The target was a bacterial protein annotated as containing a large polyvalent protein-associated domain, and the sequence used may represent only one domain. Its site combined a helical surface of acidic, basic and nonpolar side chains with a neighbouring loop and a basic patch on a strand. The binder was a nanobody. Every structure and binding effect described here was predicted by computation, not measured.

Target sequence: MLTFEKVLEVFGDYLQQDPLYEVITTSHGYTLMAWEPRRNDWYKARYMETPEILMDSLLDTYANFMEDQITDNERDLTEQETDEIKRQCDLLRAKCMSK

Starting nanobody, the first baseline: EVQLVESGGGLVQPGRSLTLSCAASGFTITSYIIGWYRQAPGKQRELVAAITLVTTNIIDSVRGRFTISRDNAKNSIYLQMNSLRPEDTALYYCARKEDIYEDPSDVEYWGQGTQVTVSS

This is the structural model for those sequences.
């Protein structure tokens, strides 16, 4: 069974590197926070109801992070680059689902 | 200029299928979240399905009946609707989203909509 702790373990290194997202605990549980650099402020908070929702959310933010690192936001991904990001996301998902 | 154009709606009998298409221009669909919404008369617009580069999200009431997909070469998103029911009757919209859970009032880019009517 997937747990929040497992997801945070698997995504730990990524979360230390990505300045745009942070996972925090609140009185309601885990919350994913998004940062807007142009405003120097947080612009949204999303309650993570289940570990599966957190995993999918972090897969999406990880994919965006990788795209930014690869393209420097100056071009679109190539098909090969897109496939590589998908492969890396599949590996992260598999790590979350392993015992 | 960002544009989203829906097509594929129509009048069908219950139990039949439709495929909706959303052709996007002015941006690359793999760089954004694309969602399908529907709005029945007198109801609020609701998210039906969303697709990102690496995930999909489909609401429970249509899970197993509806499938979202994309064709990157055509810069297009599709909603396959199987086993249609009268309660699926609605105006269906394609939208470019910043986040899957974004409130519809915060969505900036909408298509004009395509009507799906499921009736005997």
């Amino acid at each position: 069974m997937l747990t929040f702790e497992k997801v945070l373990e698997v995504f730990g290194d990524y979360l230390q590197q990505d300045p745009l997202y942070e996972v925090i605990t609140t009185s309601h549980g885990y919350t994913l926070m998004a940062w807007e650099p142009r405003r120097n402020d947080w612009y949204k908070a999303r309650y993570m109801e289940t570990p599966e929702i957190l995993m999918d959310s972090l897969l999406d933010t990880y994919a965006n992070f990788m795209e930014d690192q690869i393209t420097d936001n100056e071009r679109d991904l190539t098909e090969q680059e897109t496939d590589e990001i998908k492969r890396q996301c599949d590996l992260l998902r598999a790590k979350c689902m392993s015992k | 200029e960002v544009q989203l154009v829906e097509s594929g709606g129509g009048l069908v009998q219950p139990g039949r299928s439709l495929t909706l298409s959303c052709a996007a221009s002015g941006f690359t669909i793999t760089s954004y979240i694309i969602g399908w919404y529907r709005q029945a008369p007198g109801k609020q617009r609701e998210l039906v399905a969303a697709i990102t580069l690496v995930t999909t999200n489909i609401i429970d009431s249509v899970r197993g009946r509806f499938t979202i997909s994309r064709d990157n070469a055509k810069n297009s998103i599709y909603l396959q609707m199987n086993s249609l029911r009268p309660e699926d009757t609605a105006l269906y919209y394609c939208a470019r989203k910043e986040d899957i859970y974004e409130d519809p009032s915060d969505v900036e880019y909408w298509g004009q909509g395509t009507q799906v009517t499921v009736s005997s």

Numbering runs sequentially along each chain, and all mutations were in the binder.

## Variant 1

Glutamate stood in place of Asp99 and tyrosine in place of Ile100, both in CDR3. Asp99 had formed a salt bridge with target Lys44, while Ile100 had grazed target Asp60. Modelled in complex, the variant seemed no different as a binder and was set aside. Glu99 hydrogen-bonded to target Tyr43 and Tyr100 brushed target Arg46, perhaps an even exchange.

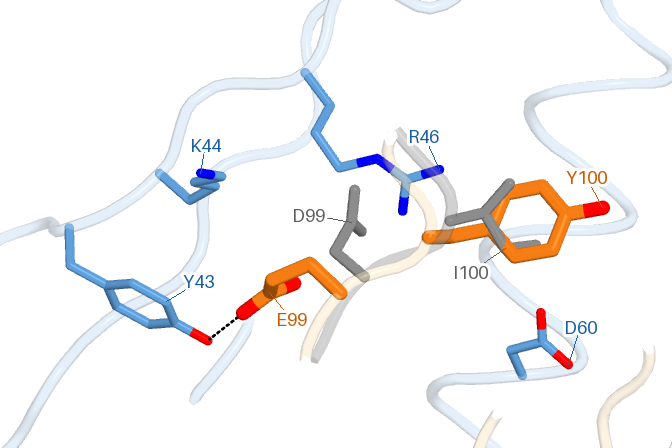
Glutamate and tyrosine (orange) in place of Asp99 and Ile100 (gray), with target Tyr43, Lys44, Arg46 and Asp60 (blue). Only one of the repeated predictions is pictured each time, with dashes for its possible hydrogen bonds; the text follows the consensus of the predictions, so the two can differ.

## Variant 2

Phenylalanine went in place of Ser31 (CDR1), which had skimmed target Glu67 and Asp76, and aspartate in place of Val54 (CDR2), which had nestled among target Leu59, Asp60, Ala63, Lys86 and Cys89. Predicted affinity decreased sharply. No reliable pose emerged, plausibly because a carboxylate suited neither the largely nonpolar pocket nor its acidic rim.

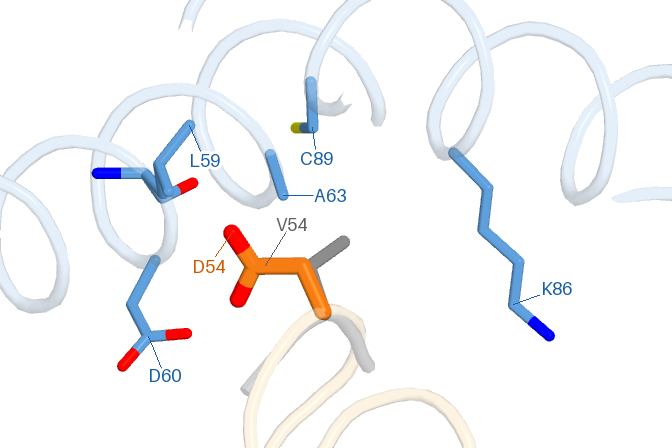
Aspartate in place of Val54, overlaid on the baseline pose, with target Leu59, Asp60, Ala63, Lys86 and Cys89.

## Variant 3

This variant carried asparagine in place of Thr28 (CDR1), serine in place of Thr52 (CDR2) and aspartate in place of Glu108 (CDR3). Thr28 had grazed target Asp76, Thr52 had pressed against and hydrogen-bonded to target Asp60, and Glu108 had lacked a stable partner. The computed outcome was a large gain in binding, and this became the baseline.

Asn28 hydrogen-bonded to target Asp76, Ser52 kept the bond to Asp60, and Asp108 stayed free. Binder Thr55, Glu98 and Asp99 gained contacts with target Leu59, Lys44 and Arg46, respectively, and framework Arg70 no longer lay near the like-charged target Lys86. The smaller serine may have improved seating, but no mutation was tested alone.

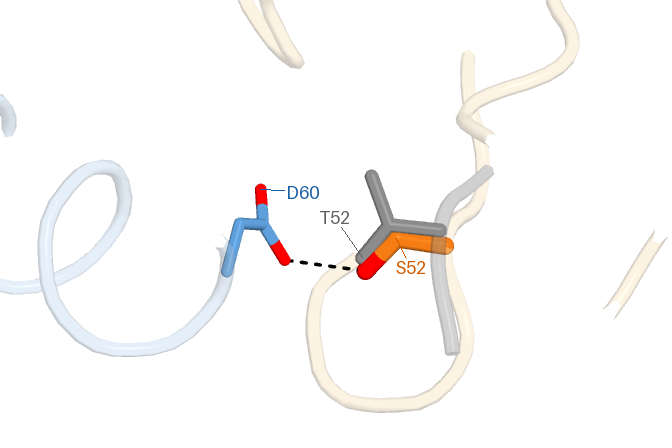
Serine in place of Thr52, with target Asp60.

## Variant 4

Tyrosine was put in place of Thr55 (CDR2) and leucine in place of Ile100. Thr55 had rested on target Asp56, Leu59 and Asp60, hydrogen-bonding to the last, while Ile100 had brushed both aspartates. As modelled, the pair appeared to impair binding severely. No dependable pose was found, and the ring was probably too large for threonine's niche.

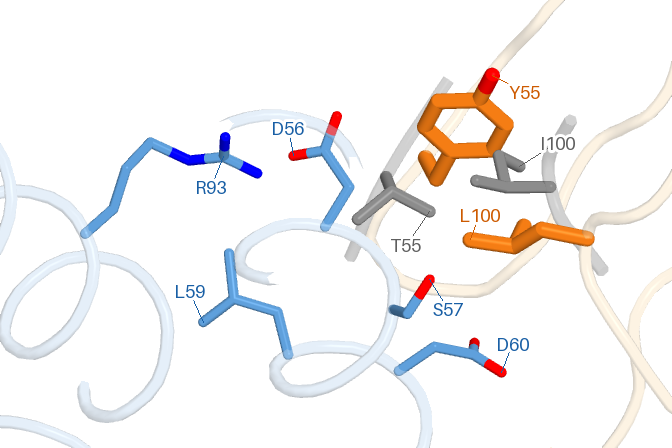
Tyrosine and leucine in place of Thr55 and Ile100, with target Asp56, Leu59, Asp60 and Arg93.

## Variant 5

Serine stood in place of Asn28 and valine in place of Ser31, replacing hydrogen-bond partners of target Asp76 and Glu67. The modelled variant seemed neither stronger nor weaker, and the baseline stayed. Ser28 only grazed target Asp76, Val31 leaned on Glu67, and binder Asp99 lost its bridge to target Lys44. These polar links apparently mattered little, or the new packing compensated.

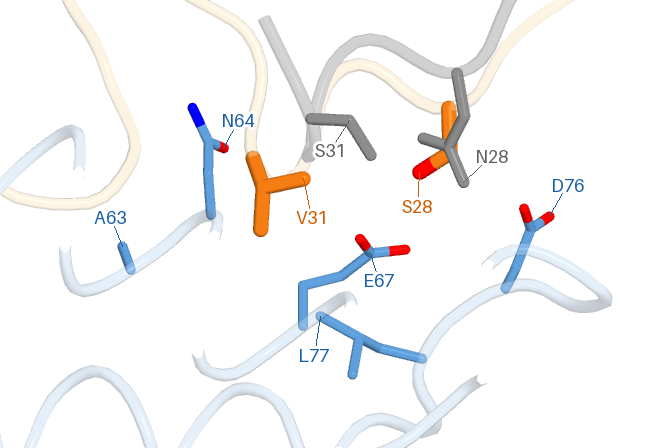
Serine and valine in place of Asn28 and Ser31, with target Glu67 and Asp76.

## Variant 6

CDR2 received tryptophan in place of Leu53, which had lain against target Thr82 and Lys86, and asparagine in place of Thr55, the partner of target Asp56, Leu59 and Asp60. Computed affinity fell steeply. Trp53 spread over target Ala63, Leu77, Thr82 and Ile85, and Asn55 hydrogen-bonded to target Asp60, Arg93 and the Asp56 backbone. These additions seemingly could not replace the packing lost at target Leu59 and Lys86.

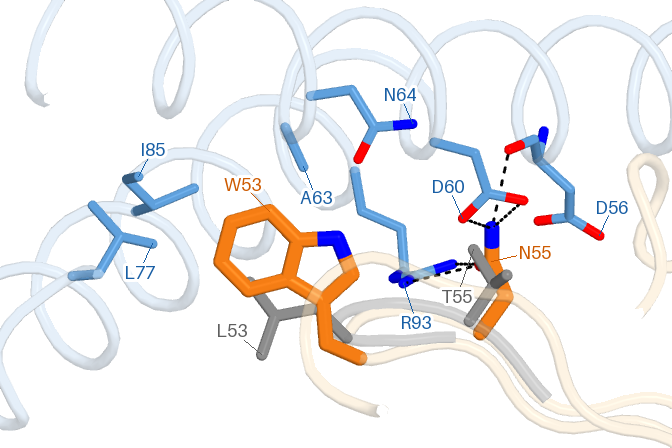
Tryptophan and asparagine in place of Leu53 and Thr55, with target Asp56, Asp60, Ala63, Leu77, Ile85 and Arg93.

## Variant 7

Isoleucine went in place of Thr30 (CDR1), which had skimmed target Glu67, and serine in place of Asp99, which had formed salt bridges with target Lys44 and Arg46. The predicted outcome was a gain in binding, and both mutations entered the baseline. Ile30 brushed target Leu77 and Thr82, and Ser99 still rested on Arg46. The contacts did not explain the gain, though exposed salt bridges often scarcely repay the cost of shedding water.

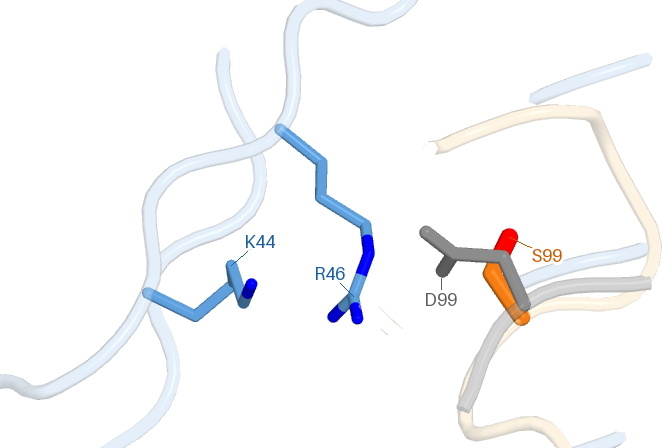
Serine in place of Asp99, with target Lys44 and Arg46.

## Variant 8

CDR3 took tryptophan in place of Tyr101 and tyrosines in place of Asp103 and Asp106. Tyr101 had covered target Ile53 and Asp56, hydrogen-bonding to the latter, while the aspartates had skirted the basic patch. In the model, binding appeared greatly impaired. The pose shifted, with Trp101 against target Leu32, Ala34 and Lys44 through Arg46, and Tyr106 bonded to Lys44. Abandoning the helical contact may have been costly.

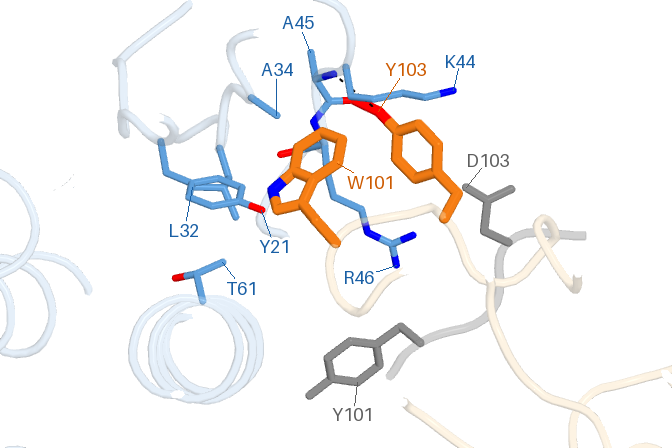
Tryptophan and tyrosine in place of Tyr101 and Asp103, with the old binder overlaid on the new pose, near target Leu32, Ala34, Lys44 and Arg46.

## Variant 9

The mutations were serine in place of Asn28, glycine in place of Ser52 and valine in place of Thr55. Asn28 had grazed target Asp76, and the other two had hydrogen-bonded to target Asp60. Modelled in complex, this seemed a much weaker binder. Ser28 and Gly52 held no contacts, while Val55 still lay against target Asp56 and Leu59. Since valine mimics threonine's shape, losing both hydroxyls at Asp60 was the likely cause.

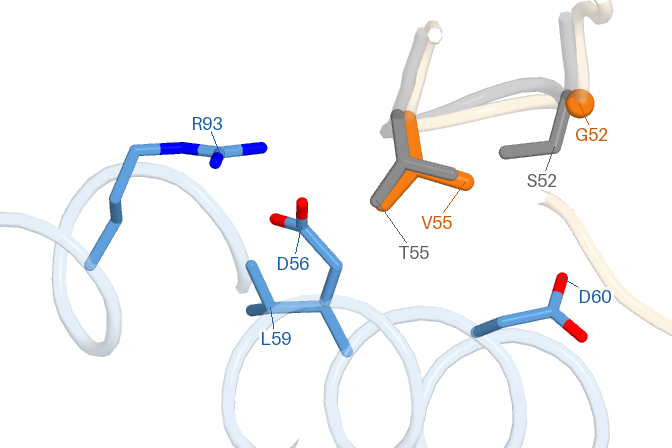
Glycine and valine in place of Ser52 and Thr55, with target Asp56, Leu59 and Asp60.

## Variant 10

Threonine stood in place of Ser31, which had bonded to target Glu67, and serine in place of Thr55, which had sat against target Asp56, Leu59 and Asp60. Expected affinity decreased greatly. Thr31 kept its bond, but Ser55 traded those three partners for a hydrogen bond to target Arg93, and binder Val54 lost some packing. Threonine's methyl group had probably both filled space and oriented the hydroxyl.

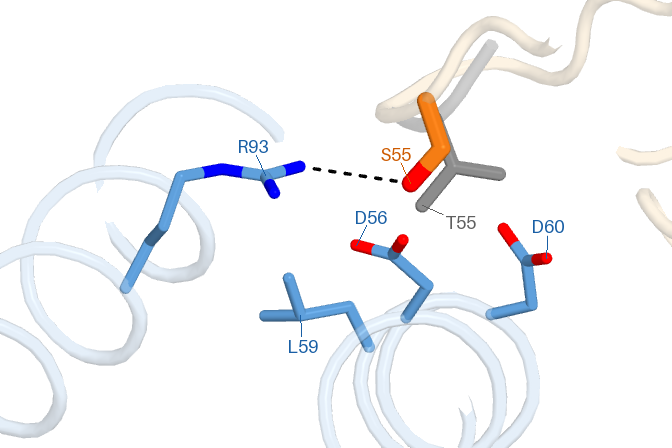
Serine in place of Thr55, with target Asp56, Leu59, Asp60 and Arg93.

## Variant 11

Arginines went in place of Ser52 and Tyr101, the hydrogen-bond partners of target Asp60 and Asp56, and aspartate in place of Ser105 (CDR3), which had brushed target Lys44. The computed outcome was a large loss of binding. No credible pose formed, suggesting that complementary charge could not make up for poor fit.

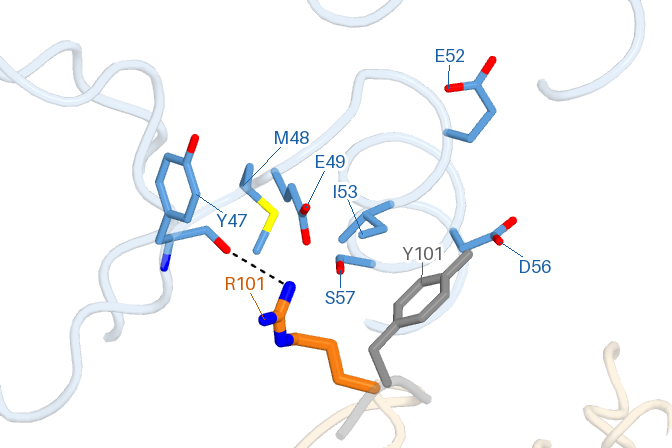
Arginine in place of Tyr101, with target Glu52, Ile53 and Asp56.

## Variant 12

Leucine was put in place of Val54, glutamine in place of Asp103 and tyrosine in place of Asp106. Valine had occupied the pocket around target Leu59 and Cys89, and the aspartates had bordered the basic patch. Modelled binding appeared badly impaired. The pose was unresolved, possibly because the pocket lacked room for another carbon.

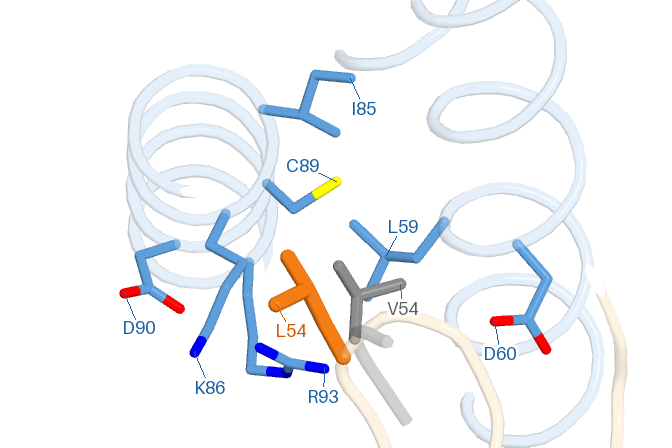
Leucine in place of Val54, overlaid on the baseline pose, with target Leu59, Lys86, Cys89 and Arg93.

## Variant 13

This variant had threonine in place of Asn28, glycine in place of Asp103 and glutamate in place of Asp106. The originals had lightly touched target Asp76 or the basic patch. The modelled binder seemed weaker. Thr28 still grazed target Asp76, Gly103 lost contact and Glu106 formed a salt bridge with target Arg46. Binder Arg70 again approached target Lys86, so repulsion or a looser loop may have contributed.

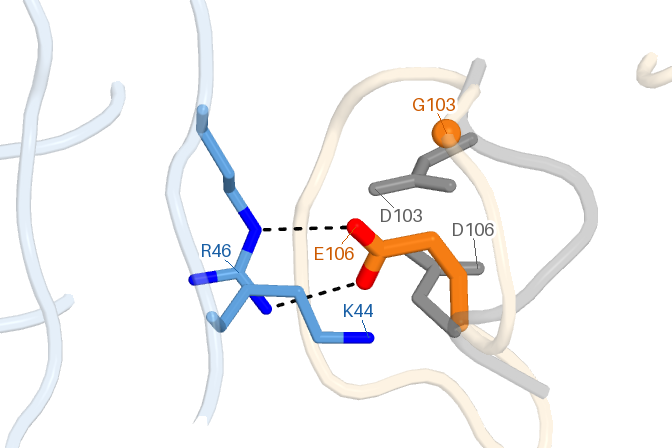
Glycine and glutamate in place of Asp103 and Asp106, with target Lys44 and Arg46.

## Variant 14

Lysine stood in place of Asn28, which had skimmed target Asp76, and tryptophan in place of Ile100, which had skimmed target Asp56 and Asp60. Predicted affinity dropped sharply. Lys28 formed a salt bridge with Asp76, and Trp100 lay on Asp56 and bonded to Asp60. However, binder Ile33, Leu53 and Thr55 each lost a packing contact, as though the indole had wedged the interface apart.

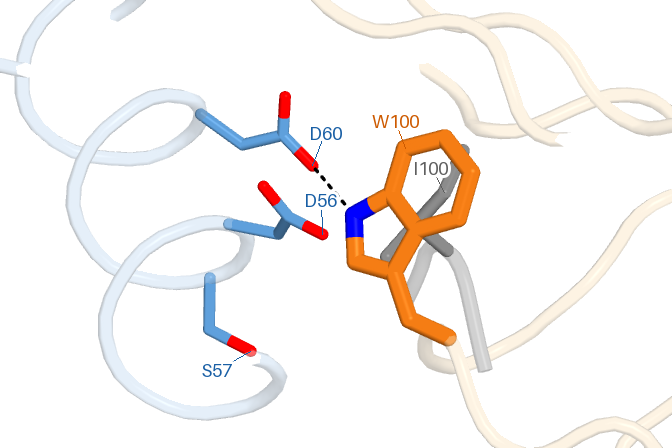
Tryptophan in place of Ile100, with target Asp56, Ser57 and Asp60.

## Variant 15

Alanine went in place of Ile33 (CDR1), which had leaned on target Asp60, and aspartate in place of Glu98 (CDR3), which had brushed target Tyr43, Lys44 and Arg46. The predicted outcome was a loss of binding. Asp98 bridged to both basic residues, but Ala33 made no lasting contact, perhaps leaving the hydrogen bonds at target Asp60 less sheltered.

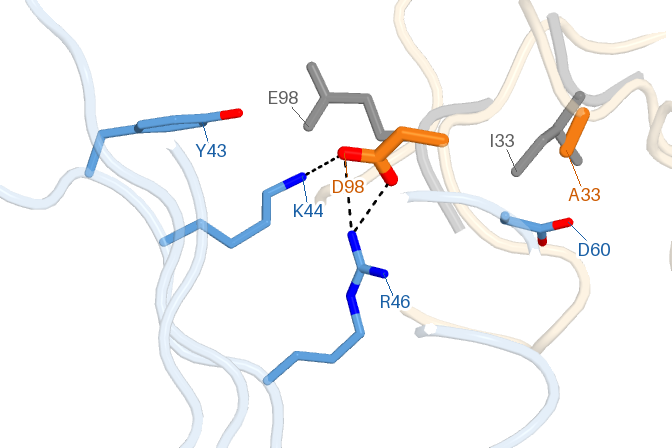
Alanine and aspartate in place of Ile33 and Glu98, with target Tyr43, Lys44, Arg46 and Asp60.

## Variant 16

The mutations were proline in place of Asn28, isoleucine in place of Thr56 (CDR2) and glutamate in place of Asp106. Asn28 and Asp106 had grazed target Asp76 and Lys44, respectively, while Thr56 had been free. As modelled, they appeared to impair binding. Pro28 and Ile56 added no contacts, whereas Glu106 bridged to target Lys44 and Arg46. The contacts left the loss unexplained.

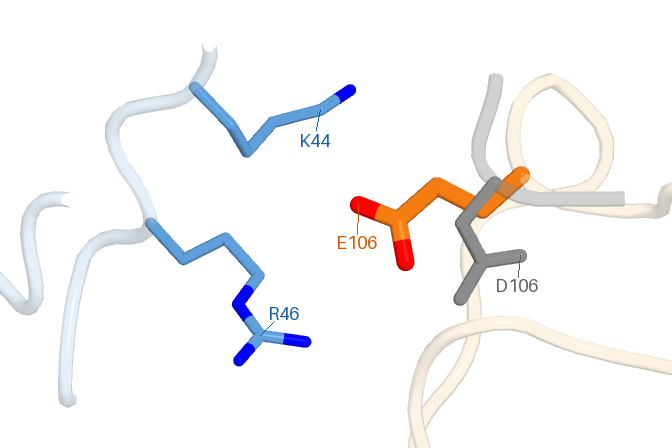
Glutamate in place of Asp106, with target Lys44 and Arg46.

## Variant 17

Arginine stood in place of Asn57 (CDR2), which had lacked a stable partner, and glutamate in place of Asp106, at the edge of target Lys44. The modelled variant seemed a far weaker binder. Arg57 found no partner, Glu106 only skirted the basic patch, and binder Ser99 left target Arg46. Such small changes did not readily explain the result.

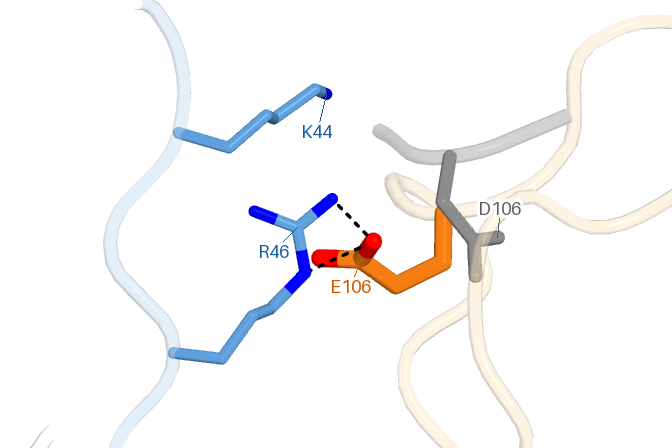
Glutamate in place of Asp106, beside target Lys44 and Arg46.

## Variant 18

CDR3 received glutamate in place of Ile100, tyrosine in place of Asp103 and arginine in place of Ser105. Ile100 had brushed target Asp56 and Asp60, and the others the basic patch. Computed affinity decreased greatly. The pose shifted, and of the three only Tyr103 held a contact, with target Arg46. Placing each new charge near like charges may have dislodged the loop.

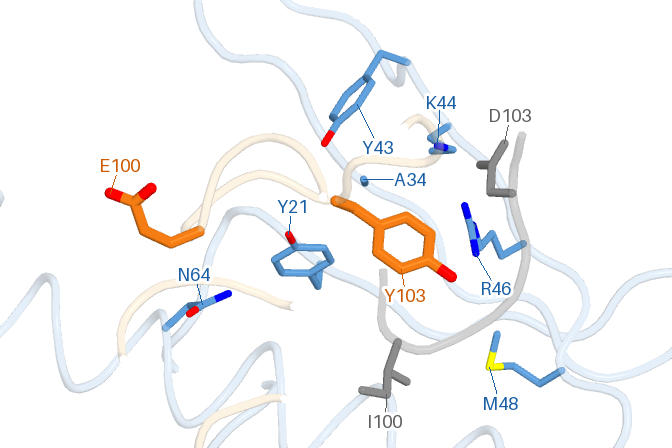
Glutamate and tyrosine in place of Ile100 and Asp103, with the old binder overlaid on the new pose, near target Tyr43, Lys44 and Arg46.

## The resulting design

Variant 7 was the best overall and was predicted to bind far better than the start. It carried Asn28, Ser52 and Asp108 from variant 3, plus Ile30 and Ser99.

Final sequence: EVQLVESGGGLVQPGRSLTLSCAASGFNIISYIIGWYRQAPGKQRELVAAISLVTTNIIDSVRGRFTISRDNAKNSIYLQMNSLRPEDTALYYCARKESIYEDPSDVDYWGQGTQVTVSS

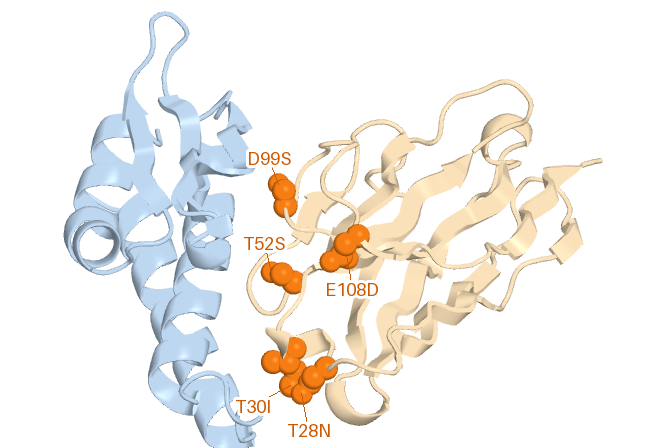
The final complex, with the target pale blue, the binder pale orange and the mutated side chains as orange spheres.

The predictions favored an interface built on a compact CDR2. Binder Ser52 and Thr55 offered hydroxyls to target Asp60, with position 55 apparently needing threonine's methyl group too. Val54 supplied a small nonpolar side chain for the pocket between helices, and Leu53 an aliphatic one for target Thr82 and Lys86. Around them, binder Ile33 covered target Asp60, Ser31 bonded to Glu67, neutral Ser99 rested on Arg46, and Tyr101 gave its ring and hydroxyl to target Ile53 and Asp56.

Although mutations were never tested singly, the predictions argued against added bulk or charge at binder positions 52 to 55, removing the hydroxyls there, and replacing Tyr101. Extra peripheral salt bridges did not reliably improve predicted binding, and preserving the close fit around target Asp60 appeared to matter more.